# Editing an antibody against a Pseudomonas lipocalin-like protein

The binder covers a patch of strands and neighbouring loops on a lipocalin-like domain-containing protein from Pseudomonas. The strands present a glutamine among hydrophobic and charged side chains, while the loops contribute aromatic rings, acidic groups and exposed backbone.

Target sequence: MVHQADLPGNWRKQEQTTGAEQYAATLRFEKNGLYVGTAEPAGAFTWWDQGTWEIRGPTTLALSTANDEVVSYRFELVGDELRITDADGRSVRYRRGD

Starting antibody Fv: VH: EVQLVESGGGLMRPGGSLKLSCAASGFTFSRYFMSWVRQTPEKRLEWVAYITMIEGITYYADTEKGRFTISRDNAKNTLYLQLSSLKIEDTAMYYCVRDNRGHNPFKYWGQGTSVTVSS VL: DIKMTQSPSSMYASLGERVTFTCKASQDVYNIVSWFQQRPGKSPKTLIYRSNKLADGVPSRFSGSGSGQDYSLTISSLEYEDMGVYFCLQGYLMPYTFGGGTKLELK

Computed backbone of the complex, before any changes:
Amino acid sequence: MVHQADLPGNWRKQEQTTGAEQYAATLRFEKNGLYVGTAEPAGAFTWWDQGTWEIRGPTTLALSTANDEVVSYRFELVGDELRITDADGRSVRYRRGD
Amino acid sequence: EVQLVESGGGLMRPGGSLKLSCAASGFTFSRYFMSWVRQTPEKRLEWVAYITMIEGITYYADTEKGRFTISRDNAKNTLYLQLSSLKIEDTAMYYCVRDNRGHNPFKYWGQGTSVTVSS
Amino acid sequence: DIKMTQSPSSMYASLGERVTFTCKASQDVYNIVSWFQQRPGKSPKTLIYRSNKLADGVPSRFSGSGSGQDYSLTISSLEYEDMGVYFCLQGYLMPYTFGGGTKLELK
């Protein structure tokens, strides 16, 4: 069981499947329900630039990618490893950082 | 109803400075990225800069780097663009836009404020 | 910077005609393409985003398509209020860049 208290922190992309290149290189989840993501190189597009986050089930993470749209992702959080998977099966893996 | 109203344009000489303002209403201003886009006399559209909603992170087009500063005041629902070291090629209609990035970028545009730089 | 090339620069069409605008990117932009209409004397208005998604309040006669480097906007049956200039935009990689525009004129 993953708890909302385990997600906050800084996360850096380690691996991704084909087609997941536009998901953020880094993510910071804040306890207040906001997140910030970055792309590499700076200025490149990412779906997860800034917005809100909410855990909506044991494997469901909802991210707003703008105030007008909230998207649900499957996620797995084990220790310092985070995997987020979209509806098309594309996934990215993160490791907790600083 | 979403409204974006630009002001502060005018006639300037090269080397001058000018601060543009954009008054926003009808939405929660602090929850959106905002951009400036300009349209030249030749009718080309050029993106100028954006500012994020969290931490106010900014990005600029290369030709404006170092001369222009985008900022926001969320308490006043106002976006700003400080233009410095103006050049003749900065002559344009300057638009304030609400920027949803890839989801629906530039969904709302203001009516624009005109900047003319001539010697 | 990613160059967006629109052709032709001007286009003539009759009311009721099907009209297609094209835009070519200098590299893959992964469908992060928007289309704007600018009517004479007005601010630009978003028609299409993410290559094929219709913006709210835009008539269904407008549609978008494309992938990779090649994108298009179609008006299925031209109406008088559709006159103006049409711009594409890539938002994949900063700086955002617009195409040069295509002016649509009544034949």
């Amino acid at each position: 069981m993953v708890h909302q208290a385990d997600l906050p922190g800084n996360w850096r992309k380690q691996e991704q499947t084909t087609g997941a290149e536009q998901y953020a290189a880094t993510l910071r989840f804040e306890k207040n329900g906001l997140y910030v993501g970055t792309a590499e190189p700076a200025g490149a597009f990412t779906w997860w630039d800034q917005g809100t986050w909410e855990i909506r089930g044991p494997t469901t993470l909802a991210l707003s990618t703008a105030n007008d749209e909230v998207v649900s992702y499957r996620f797995e959080l084990v220790g310092d490893e985070l995997r987020i998977t979209d509806a098309d099966g594309r996934s990215v893996r993160y490791r907790r950082g600083d | 109803e979403v409204q974006l109203v630009e002001s502060g344009g005018g006639l300037m000489r090269p080397g001058g400075s000018l601060k543009l303002s954009c008054a926003a209403s009808g939405f929660t201003f602090s929850r959106y990225f905002m951009s400036w886009v300009r349209q030249t006399p030749e009718k080309r559209l050029e993106w100028v800069a954006y500012i994020t909603m969290i931490e106010g992170i900014t990005y600029y087009a290369d030709t404006e780097k170092g001369r222009f500063t985008i900022s926001r005041d969320n308490a006043k629902n106002t976006l700003y663009l400080q233009l410095s070291s103006l050049k003749i090629e900065d002559t344009a209609m300057y638009y304030c836009v609400r920027d949803n990035r890839g989801h629906n970028p530039f969904k709302y545009w203001g009516q624009g404020t005109s900047v003319t730089v001539s010697s | 910077d990613i160059k967006m090339t629109q052709s032709p620069s001007s286009m003539y069409a009759s009311l009721g005609e099907r009209v297609t605008f094209t835009c070519k990117a200098s590299q893959d932009v992964y469908n992060i393409v928007s289309w704007f209409q600018q009517r004479p004397g007005k601010s630009p208005k978003t028609l299409i985003y993410r290559s094929n998604k219709l913006a709210d309040g835009v008539p269904s006669r407008f549609s978008g398509s494309g992938s990779g480097q090649d994108y298009s906007l179609t008006i299925s049956s031209l109406e008088y209020e559709d006159m103006g200039v049409y711009f594409c935009l890539q938002g994949y990689l900063m700086p955002y860049t617009f195409g040069g525009g295509t002016k649509l004129e009544l034949k």

Structures and outcomes are computed rather than measured, with each effect drawn from a comparison of modelled interfaces. Every step edits the reference, meaning the best design so far. H: and L: mark the binder's heavy and light chains, and target residues have no prefix. Numbering is sequential along each chain.

## Step 1: H:Tyr32Lys + H:Glu55Arg + H:Tyr59Ser

What happens when CDR-H1 and CDR-H2 take on two basic residues and a serine?

Prediction: The modelled interface deteriorates sharply, and the variant cannot be placed reliably. In the reference, H:Tyr32 rests against Asn67 and hydrogen-bonds to Asp68, H:Glu55 forms a salt bridge with Arg28, and H:Tyr59 has no lasting contact. An arginine facing Arg28 may be repelled, but these edits cannot be judged separately.

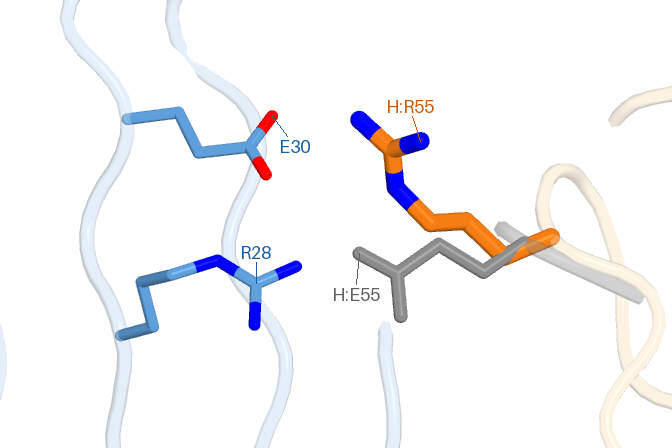
H:Glu55Arg is overlaid on the earlier pose, with the old side chain gray, the new one orange, and target residues Arg28 and Glu30 blue. In every panel, a dashed line is a polar contact in that particular model; the description keeps to bonds found in a majority of the models.

## Step 2: H:Asn100Ala

How does trimming this CDR-H3 side chain to a methyl group fare?

Prediction: It is disfavored by the calculation. Alanine cannot make the asparagine's hydrogen bond to Asp68 and finds no other steady partner, while H:Tyr32 loses its packing against Asn67. The amide probably helps hold this target loop in place.

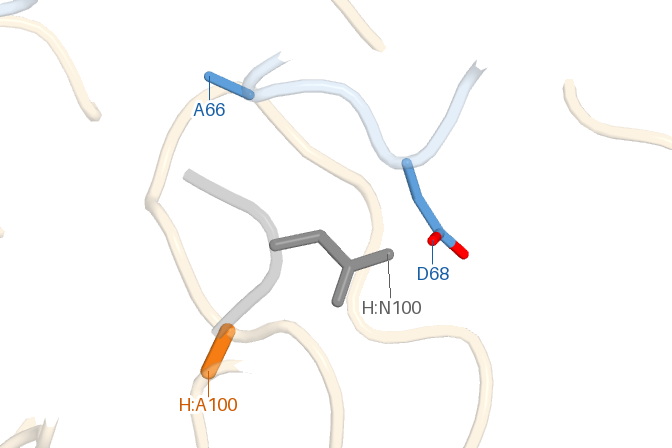
H:Asn100Ala is shown beside Ala66 and Asp68.

## Step 3: L:Tyr92Lys + L:Met94Leu

What do lysine and leucine do in CDR-L3?

Prediction: The modelled interface improves, and this variant becomes the reference. L:Lys92 keeps the main-chain hydrogen bond with Phe45. L:Leu94 still lies against Gly43, though their backbone bond is gone. New packing appears between H:Tyr59 and Ala42 and between L:Leu93 and Pro41, suggesting a closer fit around this target loop. Neither edit can be credited alone.

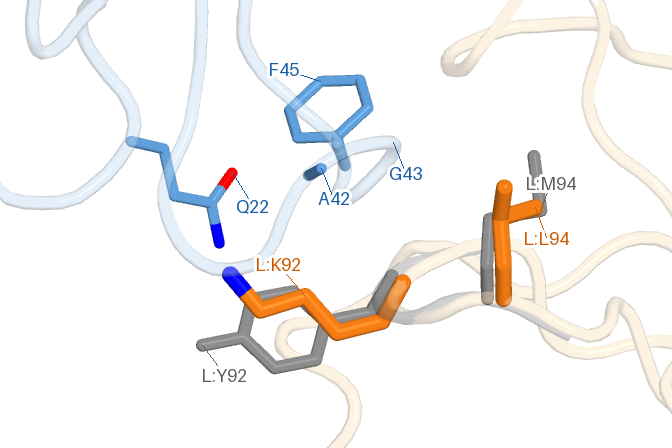
L:Tyr92Lys + L:Met94Leu appear with Gln22, Ala42, Gly43 and Phe45.

## Step 4: H:Met53Phe

What comes of replacing a flexible CDR-H2 side chain with a ring?

Prediction: There is a predicted gain, and the edit is carried forward. Like methionine, phenylalanine presses against Gln50 and hydrogen-bonds to it through the backbone. Elsewhere, H:Asn100 gains packing with Asn67. The rigid ring may offer the glutamine a better surface.

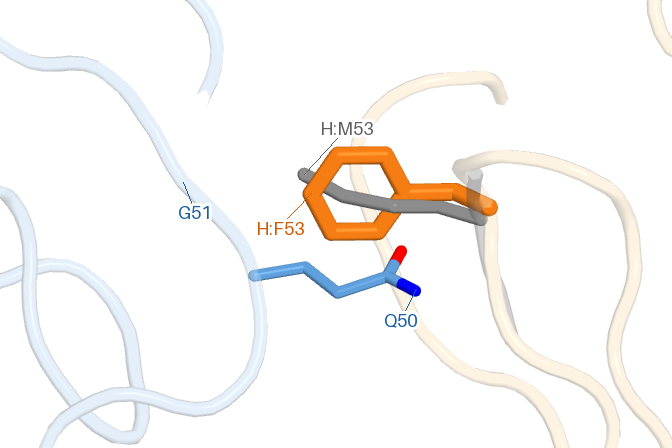
H:Met53Phe is drawn next to Gln50 and Gly51.

## Step 5: H:Asn104Arg

How does the design respond to another arginine in CDR-H3?

Prediction: The modelled interface is about as good as before, and the reference stays. Neither side chain engages the target consistently, which may explain the indifference. H:Asn100 and H:His103 lose their packing with Asn67 at no evident cost.

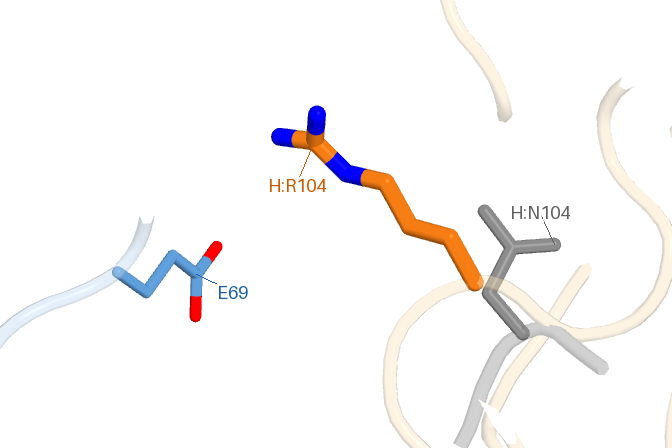
H:Asn104Arg is shown with Glu69.

## Step 6: H:Gly102Lys

What if a CDR-H3 glycine acquires a long, charged side chain?

Prediction: The calculation has no clear preference, so the edit is not kept. Glycine only grazes Phe45, whereas lysine lies against Trp47 and Thr65. However, H:Tyr32 loses packing with Asp68, as do H:Asn100 and H:His103 with Asn67, so the changes may cancel.

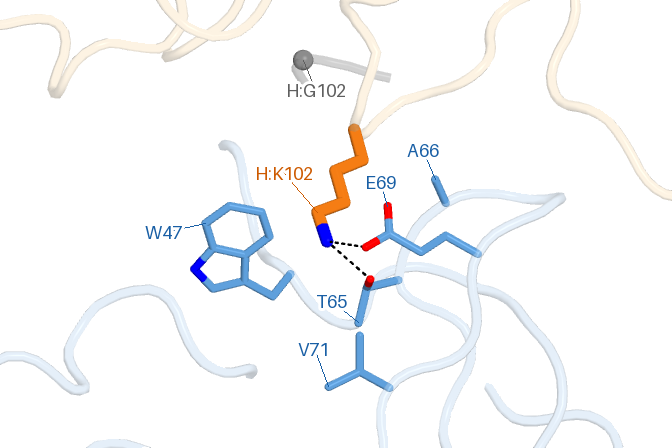
H:Gly102Lys is shown near Trp47, Thr65 and Ala66, with the old binder overlaid on the new pose.

## Step 7: L:Tyr30Phe + L:Leu94Pro

What follows from removing a CDR-L1 hydroxyl and putting proline in CDR-L3?

Prediction: The result is essentially level, and the reference stands. Either ring at L:30 merely brushes Gln22, and proline sits against Gly43 as leucine does. Both exchanges seem to preserve what these positions contribute.

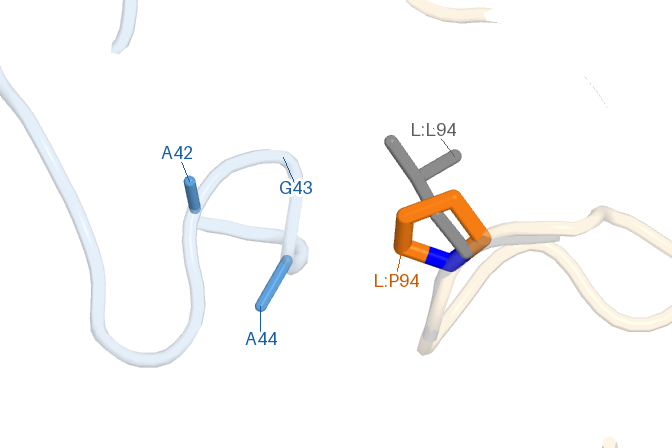
L:Leu94Pro appears beside Ala42, Gly43 and Ala44.

## Step 8: H:Ile54Leu + H:Glu55Trp + H:Arg101Tyr

How do a leucine and two aromatics fare across CDR-H2 and CDR-H3?

Prediction: They bring a large predicted loss, with no dependable binding arrangement. In the reference, H:Ile54 nestles against Leu34, Val36 and Gln50, and H:Glu55 pairs with Arg28. H:Arg101 forms a salt bridge with Asp49 and hydrogen-bonds to the backbone of Gly43 and Ala44. Bulky rings may fit these polar sites poorly, although leucine's different branching could also matter.

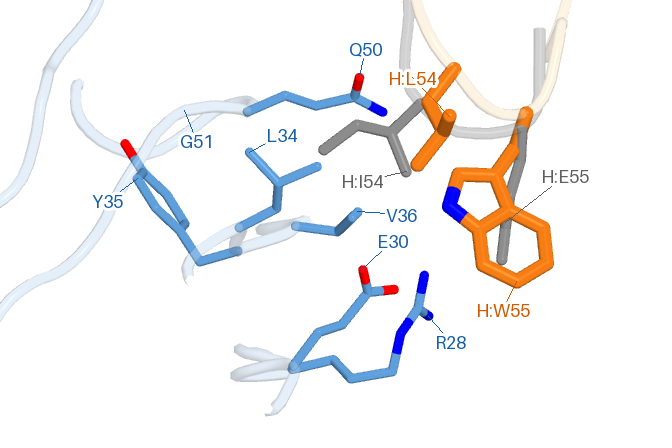
H:Ile54Leu + H:Glu55Trp are overlaid on the earlier pose near Arg28, Leu34, Val36 and Gln50.

## Step 9: L:Ile32Phe + L:Leu93Ser + L:Leu94Lys

What is the effect of a ring in CDR-L1 and two polar residues in CDR-L3?

Prediction: The combination is strongly disfavored by the calculation, leaving the binder's position uncertain. In the reference, L:Ile32 meets Phe45, L:Leu93 covers Pro41 and Ala44, and L:Leu94 touches Gly43. Serine and lysine may suit this nonpolar stretch less well, or the ring may crowd Phe45.

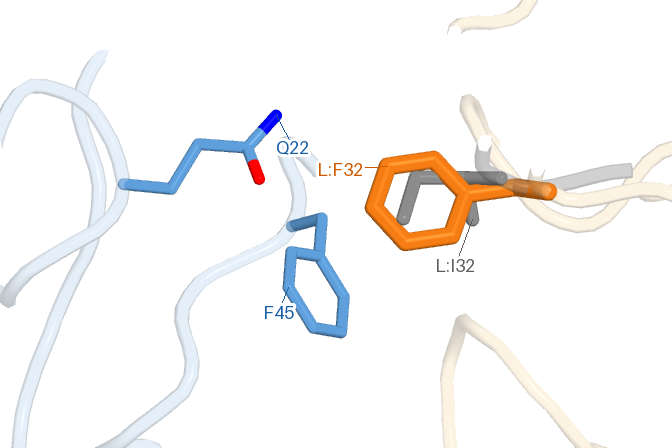
L:Ile32Phe is drawn with Gln22 and Phe45.

## Step 10: H:Ile54Ser + H:Gly102Val

What happens when a CDR-H2 residue shrinks and a CDR-H3 residue grows?

Prediction: The modelled interface deteriorates greatly, and no trustworthy pose emerges. Serine lacks the hydrophobic bulk that H:Ile54 sets against Leu34, Val36 and Gln50, a plausible cause. Valine could also constrain the loop where glycine skims Phe45, so the cause remains open.

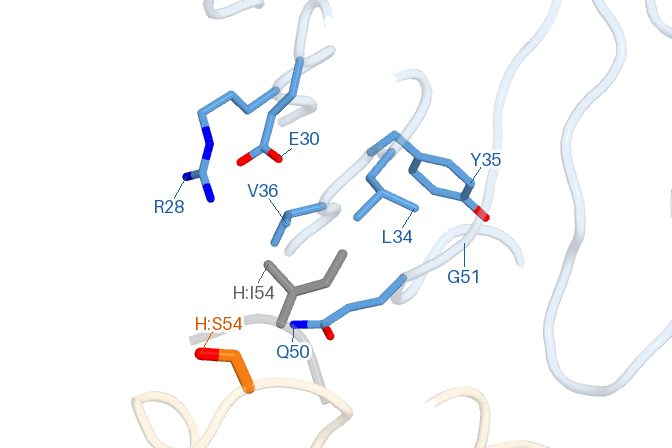
H:Ile54Ser is overlaid on the earlier pose beside Leu34, Val36 and Gln50.

## Step 11: L:Arg50Met

Does removing a positive charge from CDR-L2 matter?

Prediction: There is no appreciable predicted change, and arginine is retained. Methionine leans on Trp47 as arginine does, suggesting that this contact depends on a long side chain more than on charge.

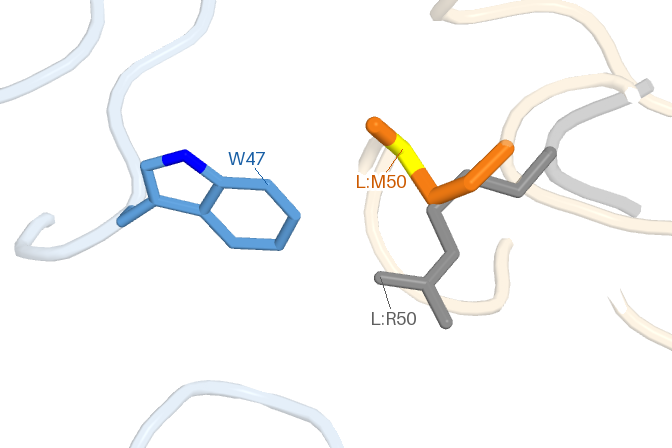
L:Arg50Met is shown beside Trp47.

## Step 12: H:Phe33Ile + H:Asn100Thr + L:Lys92Val

How do beta-branched residues fare in CDR-H1, CDR-H3 and CDR-L3?

Prediction: The predicted loss is large. H:Phe33 lies against Asp49 and Gln50, which isoleucine scarcely reaches. Threonine at H:100 trades packing with Asn67 for Ala66 and Asp68, and L:Val92 keeps the backbone bond with Phe45. H:Lys107 gains a salt bridge with Asp68 and L:Leu94 a backbone bond with Gly43, while L:Leu93 leaves Pro41. Losing the ring may outweigh the new bonds, though that edit is not isolated.

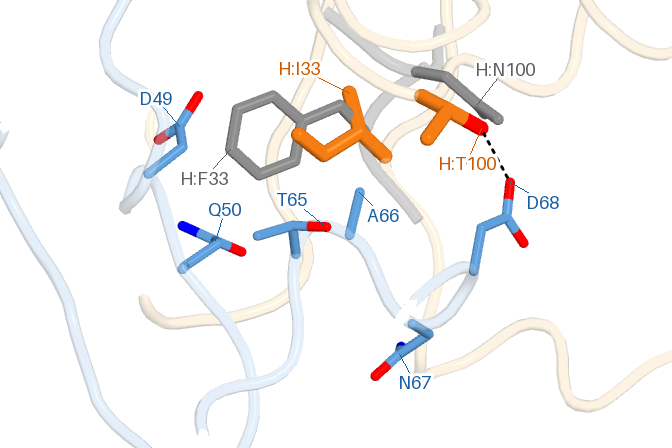
H:Phe33Ile + H:Asn100Thr appear with Asp49, Gln50, Ala66, Asn67 and Asp68.

## Step 13: H:Phe53Asn

What does a small amide do in place of this CDR-H2 ring?

Prediction: This single edit is heavily disfavored by the calculation, and the complex cannot be modelled with confidence. Phenylalanine provides packing and a backbone hydrogen bond at Gln50. Asparagine could in principle keep that bond, so the likely deficit is the nonpolar bulk that both phenylalanine and methionine supply.

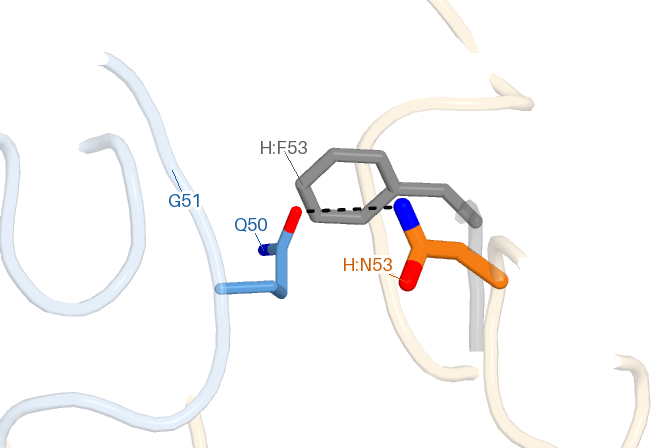
H:Phe53Asn is drawn with Gln50 and Gly51.

## Step 14: L:Leu93Trp

How does a much larger hydrophobic residue fare in CDR-L3?

Prediction: The modelled interface holds roughly steady, and leucine stays. Tryptophan covers the same Pro41 and Ala44, apparently gaining little from its size. At Asn67, a backbone hydrogen bond from H:Arg31 appears while packing from H:Asn100 and H:His103 disappears.

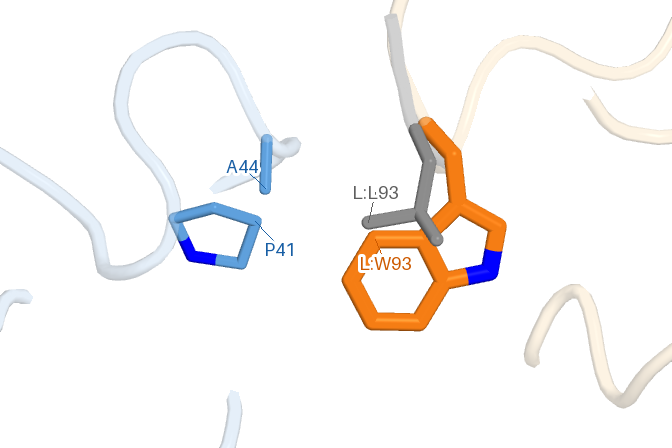
L:Leu93Trp is shown beside Pro41 and Ala44.

## Step 15: H:Glu55Asp

What if this CDR-H2 acid is one carbon shorter?

Prediction: The two come out about even, so the reference is unchanged. Glutamate pairs with Arg28 but also sits near the like-charged Glu30. Aspartate gives up both and hydrogen-bonds to Gln50, which suggests that the salt bridge is replaceable.

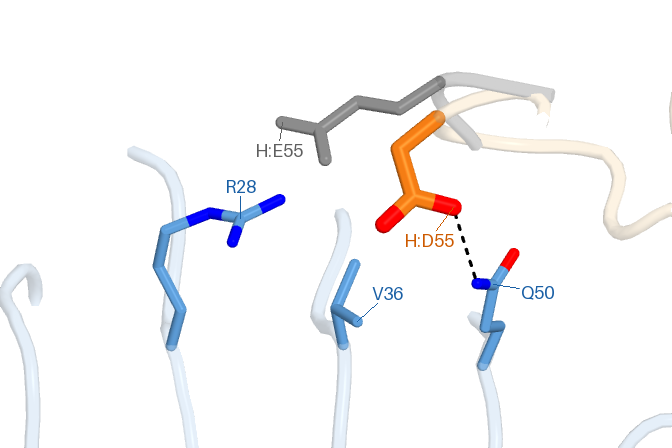
H:Glu55Asp appears with Arg28, Val36 and Gln50.

## Step 16: H:Tyr32Asp + H:Gly56Asn + H:Arg101Thr

What comes of placing a short polar residue in each heavy-chain CDR?

Prediction: The modelled interface improves, making this the new reference. H:Asp32 packs and hydrogen-bonds with Asn67, whereas tyrosine engages Asp68. H:Thr101 hydrogen-bonds to Asp49, replacing arginine's salt bridge and its bonds to Gly43 and Ala44. H:56 has no steady contact either way.

H:Thr28 and H:Arg31 gain backbone hydrogen bonds with Asn67, while H:Arg98 loses its salt bridge with Asp68, and H:Asn100 and H:His103 their packing with Asn67. The new bonds around Asn67 may outweigh those losses, but the gain belongs to the edits jointly.

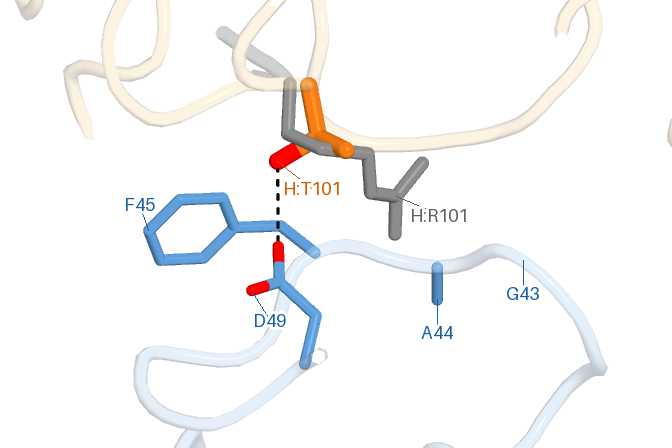
H:Arg101Thr is drawn with Gly43, Ala44, Phe45 and Asp49.

## The resulting design

The best design overall comes from step 16 and shows a large predicted gain over the start, with a confidently modelled interface. It carries H:Tyr32Asp + H:Met53Phe + H:Gly56Asn + H:Arg101Thr + L:Tyr92Lys + L:Met94Leu.

Final sequence: VH: EVQLVESGGGLMRPGGSLKLSCAASGFTFSRDFMSWVRQTPEKRLEWVAYITFIENITYYADTEKGRFTISRDNAKNTLYLQLSSLKIEDTAMYYCVRDNTGHNPFKYWGQGTSVTVSS VL: DIKMTQSPSSMYASLGERVTFTCKASQDVYNIVSWFQQRPGKSPKTLIYRSNKLADGVPSRFSGSGSGQDYSLTISSLEYEDMGVYFCLQGKLLPYTFGGGTKLELK

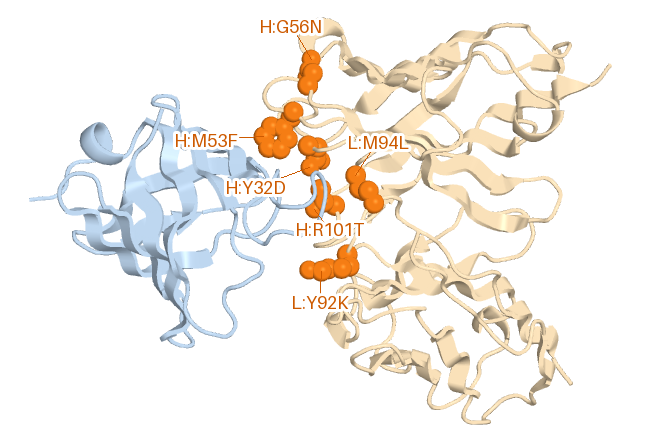
The whole final complex shows the target in pale blue, the binder in pale orange, and side chains that differ from the start as orange spheres.

## What does this target want from a binder?

On the strands, the predictions favor nonpolar bulk and hydrogen bonds around Gln50. The clearest case is H:53, where phenylalanine outperforms methionine and asparagine does far worse. H:Phe33 and H:Ile54 also appear worth keeping, though that evidence comes from combined edits.

Around Asp49, Asn67 and Asp68, they favor short hydrogen-bonding side chains: H:Asn100, and H:Asp32 together with H:Thr101. Along the loop from Pro41 to Trp47, the favored design uses nonpolar packing from L:32, L:93 and L:94, a backbone bond from L:92, and contacts with Trp47 from H:His103 and L:50.

The predictions argue against a small polar residue at H:53, alanine at H:100, and combinations that strip hydrophobic packing or put arginine or tryptophan at H:55. Extra bulk alone at H:102, H:104 or L:93 brings no predicted gain.